# Mutations in a minibinder designed against a DUF1292 domain-containing protein

The target is a DUF1292 domain-containing protein from Paenibacillaceae.

Target sequence: MQLRILGARTSYDKANGYVAHIQFEVDGHKQPYEATMQSDRGDEWSHSLFFLGESGSEEEIDAVEAELDTNDELFELLVDAAERAWNESETSRA

Starting binder sequence: NNNSSENSRLLGIIRFKDKDGESKVAGIRGPKDTPEEEAKLILEELLFQLRKAKDPEKLVELAKEVIREGLEKGESPEEIIEEIRKLREELQ

Folding the sequences together gives this model.
């Protein structure tokens, strides 16, 4: 399964910790996705998975979740995107 | 006829840790006509509440009903979110 990051943003607040929104597509799938990633301290991440825009193939989104469960390398792509987005927002001046 | 999914769709999928630290996955279903933005708001809040829950699996089990019923009744995402927050508080 080949995953491509389309965009990411990460914020932090005391109530929810780090919260990232990551848009991505999967080669051969009908629609793109969005993941919400959450971590209290940046070391462990939970997620929710959605269709980006309108609802699409339930078979395809179920396959994405199953792959994220078993493919650490793929899950780390989402974590890396969240971390990069936070680092970029943190180094922004203003 | 007997199609239980006739007016329902998958709103989203949540991966969370249970009270023993074991990873769990839940699909949350609701009306087919639920806008994706509303589904996202509700399930993101559920994800946040699961982090705070003493018994996340129980919270998910009960929240599925709250979400489905709330959306069927035409409740706003904000109303459903508040119900989820209260549910977590009650479960202690």
């Amino acid at each position: 399964m080949q995953l491509r990051i389309l965009g990411a943003r990460t914020s932090y607040d005391k109530a929810n910790g780090y919260v990232a929104h990551i848009q991505f597509e999967v080669d051969g799938h009908k629609q793109p996705y969005e993941a919400t990633m959450q971590s209290d301290r940046g070391d462990e991440w939970s997620h929710s998975l959605f269709f980006l825009g309108e609802s699409g193939s339930e078979e395809e989104i179920d396959a994405v979740e199953a792959e994220l469960d078993t493919n650490d390398e793929l899950f780390e792509l989402l974590v890396d995107a969240a971390e990069r987005a936070w680092n970029e927002s943190e180094t922004s001046r203003a | 006829n007997n199609n239980s999914s006739e007016n329902s769709r998958l709103l989203g999928i949540i991966r969370f840790k249970d009270k023993d630290g074991e990873s769990k996955v839940a699909g949350i279903r609701g009306p087919k006509d639920t806008p994706e933005e509303e589904a996202k708001l509700i399930l993101e809040e559920l994800l946040f509440q699961l982090r705070k829950a003493k018994d996340p699996e129980k919270l998910v089990e009960l929240a599925k009903e709250v979400i489905r019923e709330g959306l069927e009744k035409g409740e706003s995402p904000e109303e459903i979110i508040e119900e989820i927050r209260k549910l977590r508080e009650e479960l202690q």

All structures and changes in binding described here are predictions of a computational model, not experimental observations.

## E36Q

Binder E36, in the first helix, lies against target F51 and the G53–S55 loop and hydrogen-bonds to the S55 backbone. E36Q is a better predicted binder than the starting design and becomes the parent.

Q36 hydrogen-bonds to the backbones of target F51 and G53, and its own backbone bonds to E54. Nearby, binder R9 shifts from target S55 to E54, while binder R15 gains a salt bridge to target E65. Unlike a carboxylate, an amide can donate hydrogen bonds to backbone carbonyls, and its neutrality probably also suits this acidic surface.

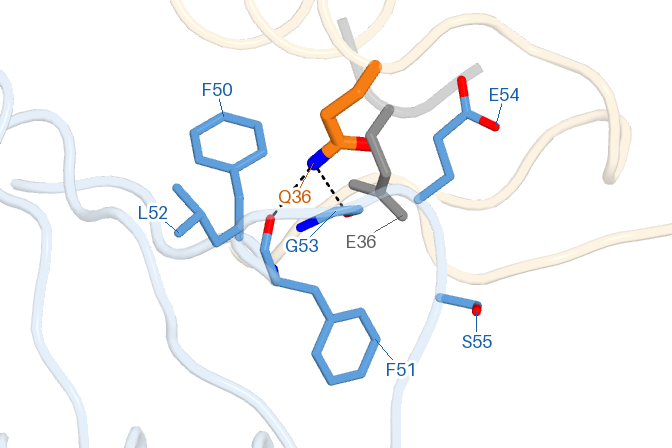
E36Q beside target F50–S55, with the old side chain in gray, the new one in orange and target residues in blue. Each close-up shows one of several predicted models, with close polar atoms joined by dashes; a bond that most other predictions lack is treated as absent in the text.

## L47T

Binder L47, farther along the same helix, rests on H47 in a target strand. With threonine here, predicted binding is reduced. T47 only grazes target S46 and S48, suggesting that the shorter, more polar side chain cannot fill the space between helix and sheet.

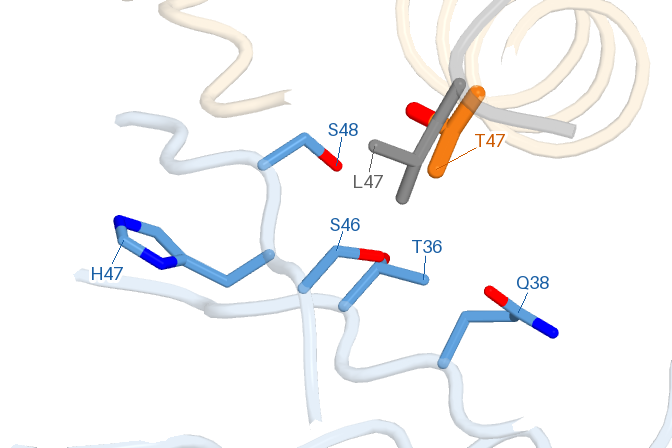
L47T shown with target T36, Q38 and S46–S48.

## R9K + E44S

Binder R9, in the first strand, contacts target E54 and bonds to its backbone, while binder E44, in the first helix, hydrogen-bonds to target H21 and T36. The double variant ranks worse than the parent.

K9 makes only marginal contact, and S44 keeps the bond to T36 but not to H21. Binder Q36 also loses its bond to target G53, although binder K40 gains one to the target L52 backbone. Shorter reach at either mutated position could be responsible, and their effects cannot be separated.

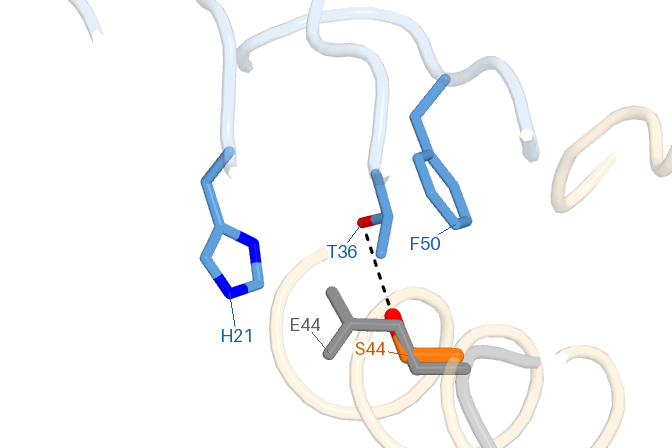
E44S shown with target H21, T36 and F50.

## Q36P

Proline replaces binder Q36, which forms hydrogen bonds with target F51, G53 and E54. The predicted effect is strongly negative. P36 merely rests against G53, with none of those bonds. Proline has neither a polar side chain nor a backbone NH, so it cannot rebuild the network, and it may also alter the local helix geometry.

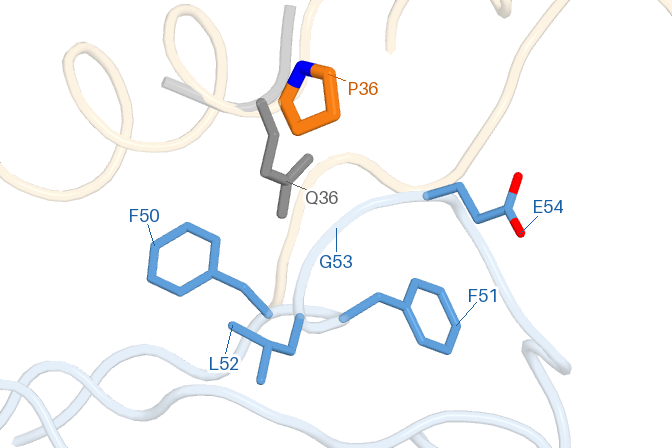
Q36P beside target F50–E54.

## K40M

Binder K40, in the first helix, forms a salt bridge with target E34 and lies on target F50. K40M is a poorer predicted binder. Methionine still touches both residues but carries no charge, so the lost salt bridge is the likely cause. A new hydrogen bond from binder R51 to target Q38 does not make up the difference.

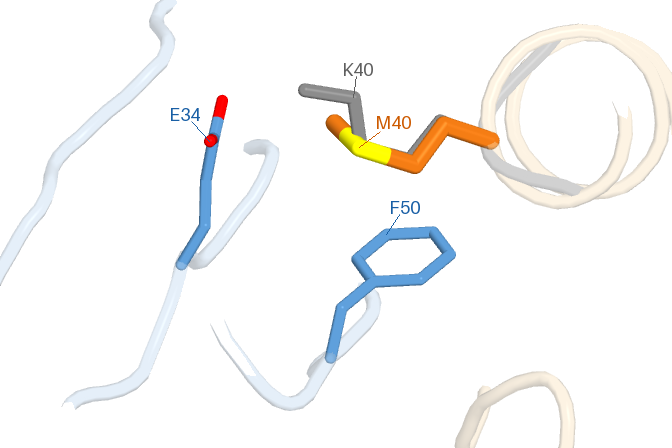
K40M shown with target E34 and F50.

## S5P + V25T

Binder S5 sits in a loop without persistent target contact, and binder V25, in the second strand, touches target E65. Predicted binding is improved, and both mutations join E36Q in the parent.

P5 likewise has no lasting contact and T25 still touches E65, while the salt bridge from binder R15 to E65 disappears. These contacts do not explain the gain. Threonine may suit a charged neighbor better, or proline may stiffen the loop, but neither mutation is tested alone.

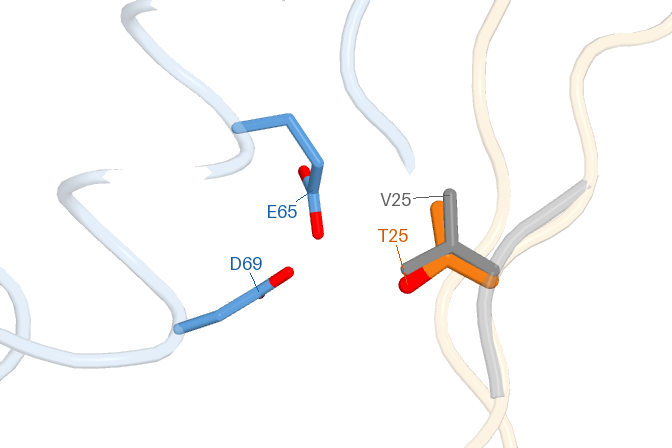
V25T shown with target E65 and D69.

## Q36Y

This variant puts tyrosine in place of binder Q36, whose amide bonds to the backbones of target F51 and G53. It ranks worse. Y36 lies along target G53–S55 and hydrogen-bonds to S55, but the bonds to F51, G53 and E54 are gone. The ring apparently holds its hydroxyl in the wrong place to serve glutamine's partners.

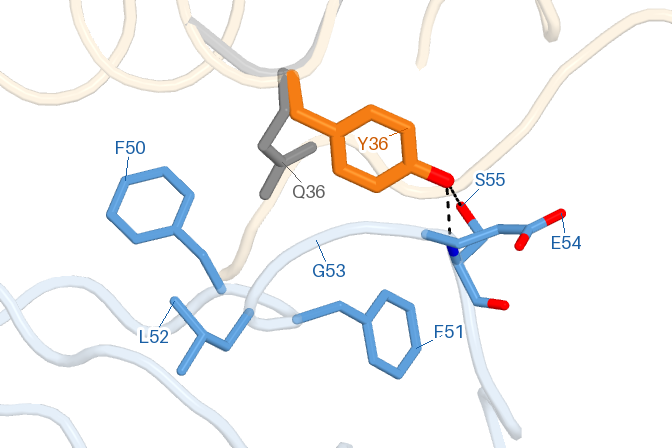
Q36Y beside target F50–S55.

## I13V

Binder I13, in the first strand, pairs backbone to backbone with target L49, and its side chain meets I61 and E65 on a target helix. Shortening it to valine reduces predicted binding. The strand pairing and E65 contact survive, but the I61 contact is lost, which points to useful hydrophobic packing by isoleucine's extra carbon.

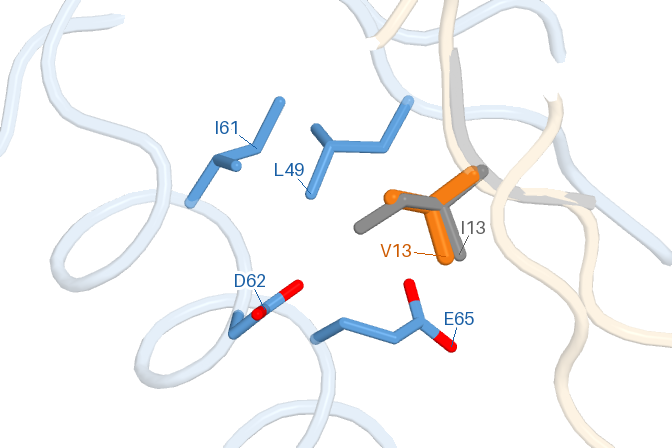
I13V shown with target L49, I61, D62 and E65.

## R9E + R29E

Binder R9 engages target E54, and binder R29, in the second strand, forms a salt bridge with target E58. Changing both to glutamate gives a much poorer predicted binder.

E9 only brushes target S55, and E29 has no lasting contact. Besides removing the arginines' interactions, the mutations probably introduce repulsion from E54 and E58. How the loss divides between the two is unknown.

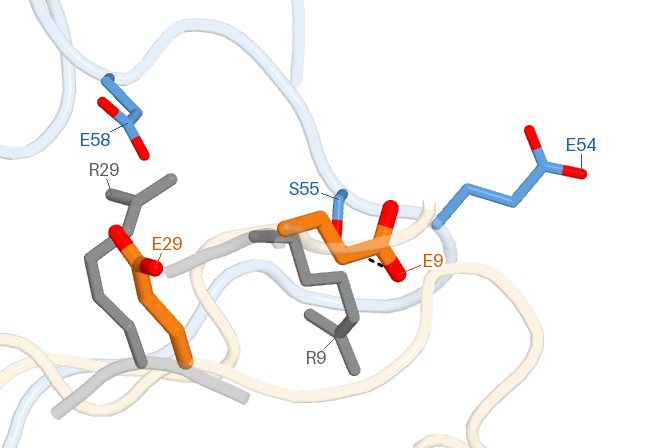
R9E + R29E shown with target E54, S55 and E58.

## F48T

Binder F48, in the first helix, covers target N16, V19 and Q38. The predicted effect of threonine here is negative. T48 hydrogen-bonds to Q38, which binder L47 now also touches, but the contacts with N16 and V19 are lost. The polar bond seems a poor exchange for the broad face of an aromatic ring.

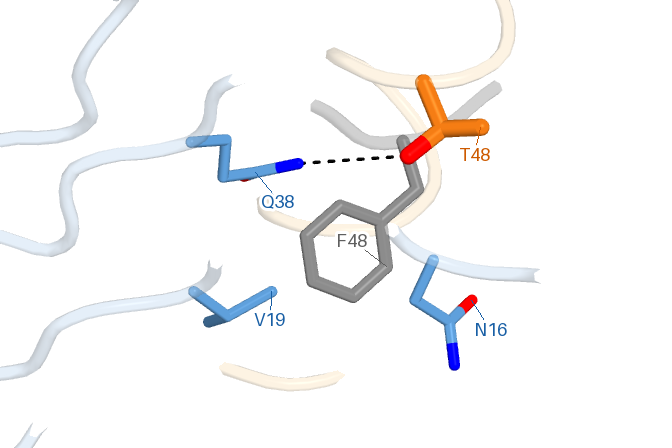
F48T shown with target N16, V19 and Q38.

## L11M + F48N

Binder L11, in the first strand, lightly touches target F50, while binder F48 spans target N16, V19 and Q38. With methionine and asparagine in their respective places, the variant ranks worse.

M11 remains peripheral. N48 hydrogen-bonds to N16 and Q38, and binder E44 and L47 gain contacts nearby, yet V19 is again left without its partner. The result agrees with F48T in suggesting that ring packing matters more than added hydrogen bonds, although L11M may contribute.

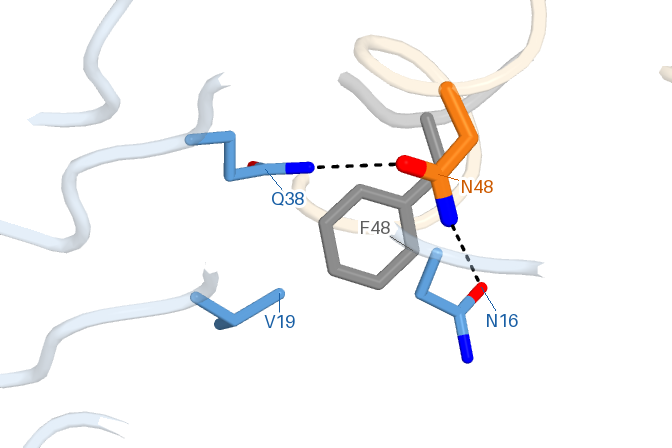
F48N shown with target N16, V19 and Q38.

## I13W

Tryptophan replaces binder I13, whose side chain sits against target I61 and E65. Predicted binding is essentially unchanged, and the parent keeps isoleucine.

W13 preserves the pairing with target L49, touches D62 and E65, and hydrogen-bonds to D62. Among other shifts, binder L10 takes over contact with I61 and binder T25 leaves E65. The site appears to accommodate a large residue, with gains and losses roughly canceling.

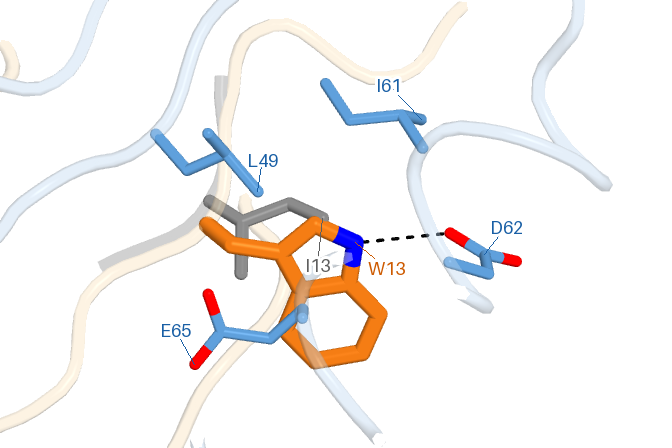
I13W shown with target L49, I61, D62 and E65.

## Q36E

Binder Q36, bonded to target F51, G53 and E54, reverts to the starting glutamate. The variant ranks far worse than the parent.

E36 still lies against G53 and E54 but trades glutamine's hydrogen bonds for one to the S55 backbone. Binder E44 also comes close to the like-charged target E34. Because glutamate and glutamine are nearly the same shape, the result supports a preference for a neutral hydrogen-bond donor.

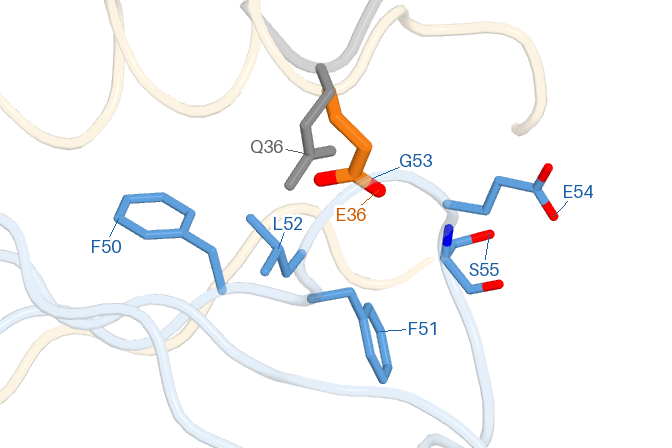
Q36E beside target F50–S55.

## R51Y

Binder R51, in the first helix, forms a salt bridge with target D40, bonds to the A15 backbone and touches Q38. R51Y reduces predicted binding. Tyrosine stays against Q38 and D40 but makes neither polar interaction, and a new bond from binder K52 to target N16 does not compensate. Arginine's charge and hydrogen-bond donors probably matter more here than bulk.

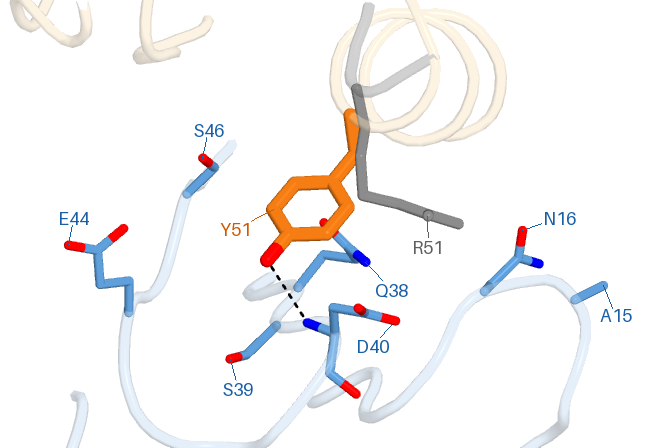
R51Y shown with target residues including A15, N16, Q38 and D40.

## I14T

Binder I14, in the first strand, makes only glancing contact with target H47 and S48. The predicted effect of I14T is positive, and it is carried forward with S5P, V25T and E36Q.

T14 hydrogen-bonds to S48, and binder L47 gains contact with target S46. Threonine retains the β-branching that favors strands, so it likely adds a bond beside the strand pairing while giving up little interface packing.

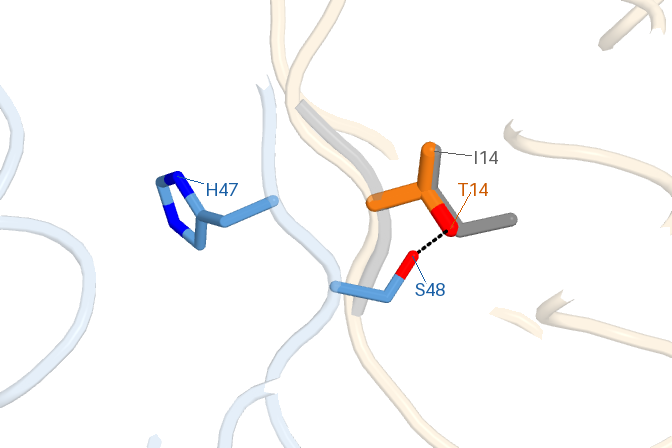
I14T shown with target H47 and S48.

## L43P

Binder L43 lies within the first helix, against target F50. The proline variant is a poorer predicted binder. P43 still touches F50, and binder F48 gains contact with target T36, so the contact pattern does not account for the decline. Proline may strain the helix and cover less of the aromatic ring.

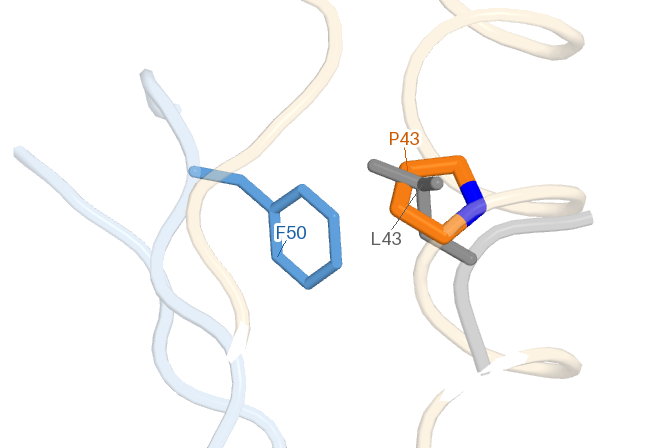
L43P shown with target F50.

## R29G

Binder R29, the salt-bridge partner of target E58, becomes glycine. Predicted binding is reduced. G29 makes no sustained contact with the target, consistent with a useful role for the charge pair, though glycine could also loosen the second strand.

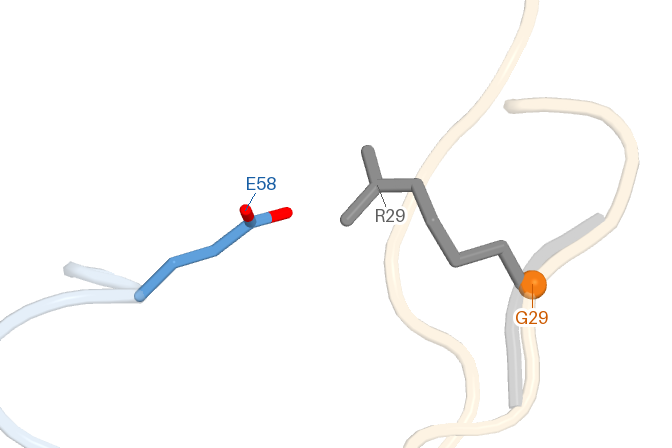
R29G shown with target E58.

## K40R

Arginine replaces binder K40, which pairs with target E34 and rests on F50. The variant ranks about level with the parent, and lysine is retained. R40 keeps both interactions and adds a bond to the target L52 backbone, with no evident benefit. Taken with K40M, this suggests that positive charge is the main requirement and that either basic residue supplies it.

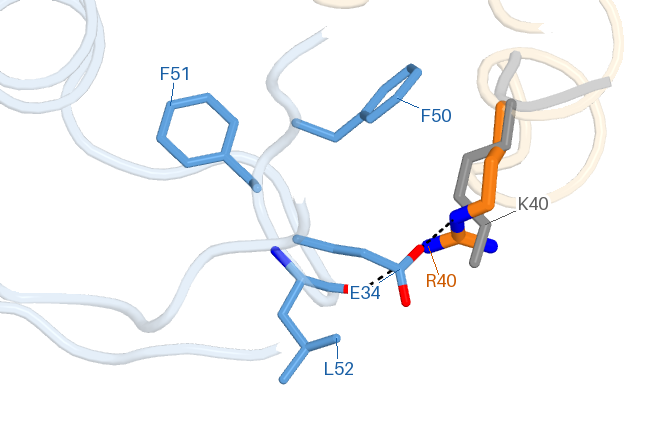
K40R shown with target E34 and F50–L52.

## R29Y + L43R

In the parent, binder R29 pairs with target E58 and binder L43 contacts target F50. The combined predicted effect of the two mutations is negative.

Y29 scarcely reaches E58. R43 stays on F50, which now meets binder L10 and loses binder K40, while binder Q36 loses its bond to target F51. The missing salt bridge echoes R29G, but R43 may also disturb its neighbors, so neither mutation can be singled out.

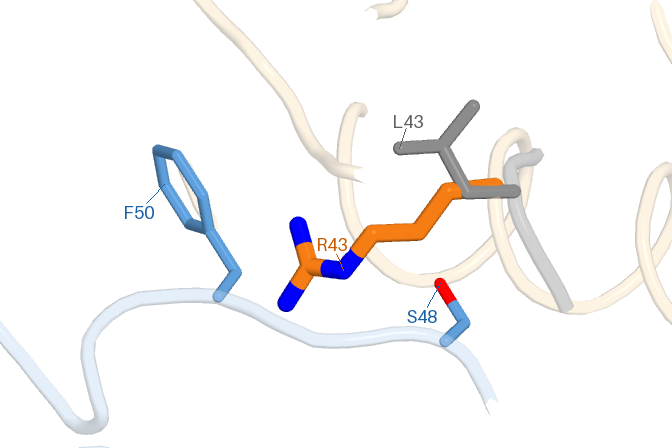
L43R shown with target S48 and F50.

## S5P + I14T + V25T + E36Q

The best design carries these four mutations. It ranks far better than the starting design, and its interface is predicted with confidence.

Final binder sequence: NNNSPENSRLLGITRFKDKDGESKTAGIRGPKDTPQEEAKLILEELLFQLRKAKDPEKLVELAKEVIREGLEKGESPEEIIEEIRKLREELQ

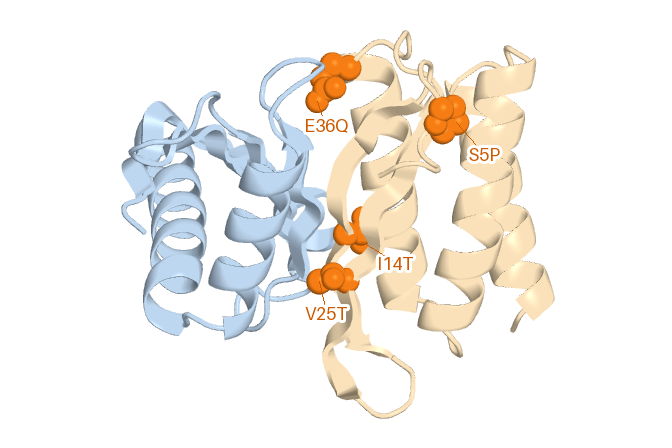
The final complex, with the target in pale blue, the binder in pale orange and the side chains changed by S5P, I14T, V25T and E36Q as orange spheres.

The predictions favor a binder that pairs a strand with the target's sheet and lays a helix across its face. The backbones of binder I13 and R15 pair with target L49 and H47. Position 13 does better with isoleucine or tryptophan than with the smaller valine, and position 14 benefits from a hydroxyl that reaches target S48. Along the binder helix, glutamine is the best residue tried at 36, where it bonds to the backbone around target F51 and G53. Binder L43, L47 and F48 supply nonpolar packing, and binder E44 bonds to target H21 and T36.

Around these contacts, the predictions favor basic residues opposite the target's acids: binder R29 with E58, lysine or arginine at 40 with E34, and R51 with D40. Binder R15 and K17 also pair with target D69 and E44, although neither is varied. S5P and V25T are supported only as a pair.

The changes to avoid for predicted binding are acidic residues facing the target's E54–E58 region, loss of the salt bridges at 29, 40 or 51, proline at 36 or 43, and small polar residues at 47 or 48. Added hydrogen bonds appear most useful where they cost little existing packing.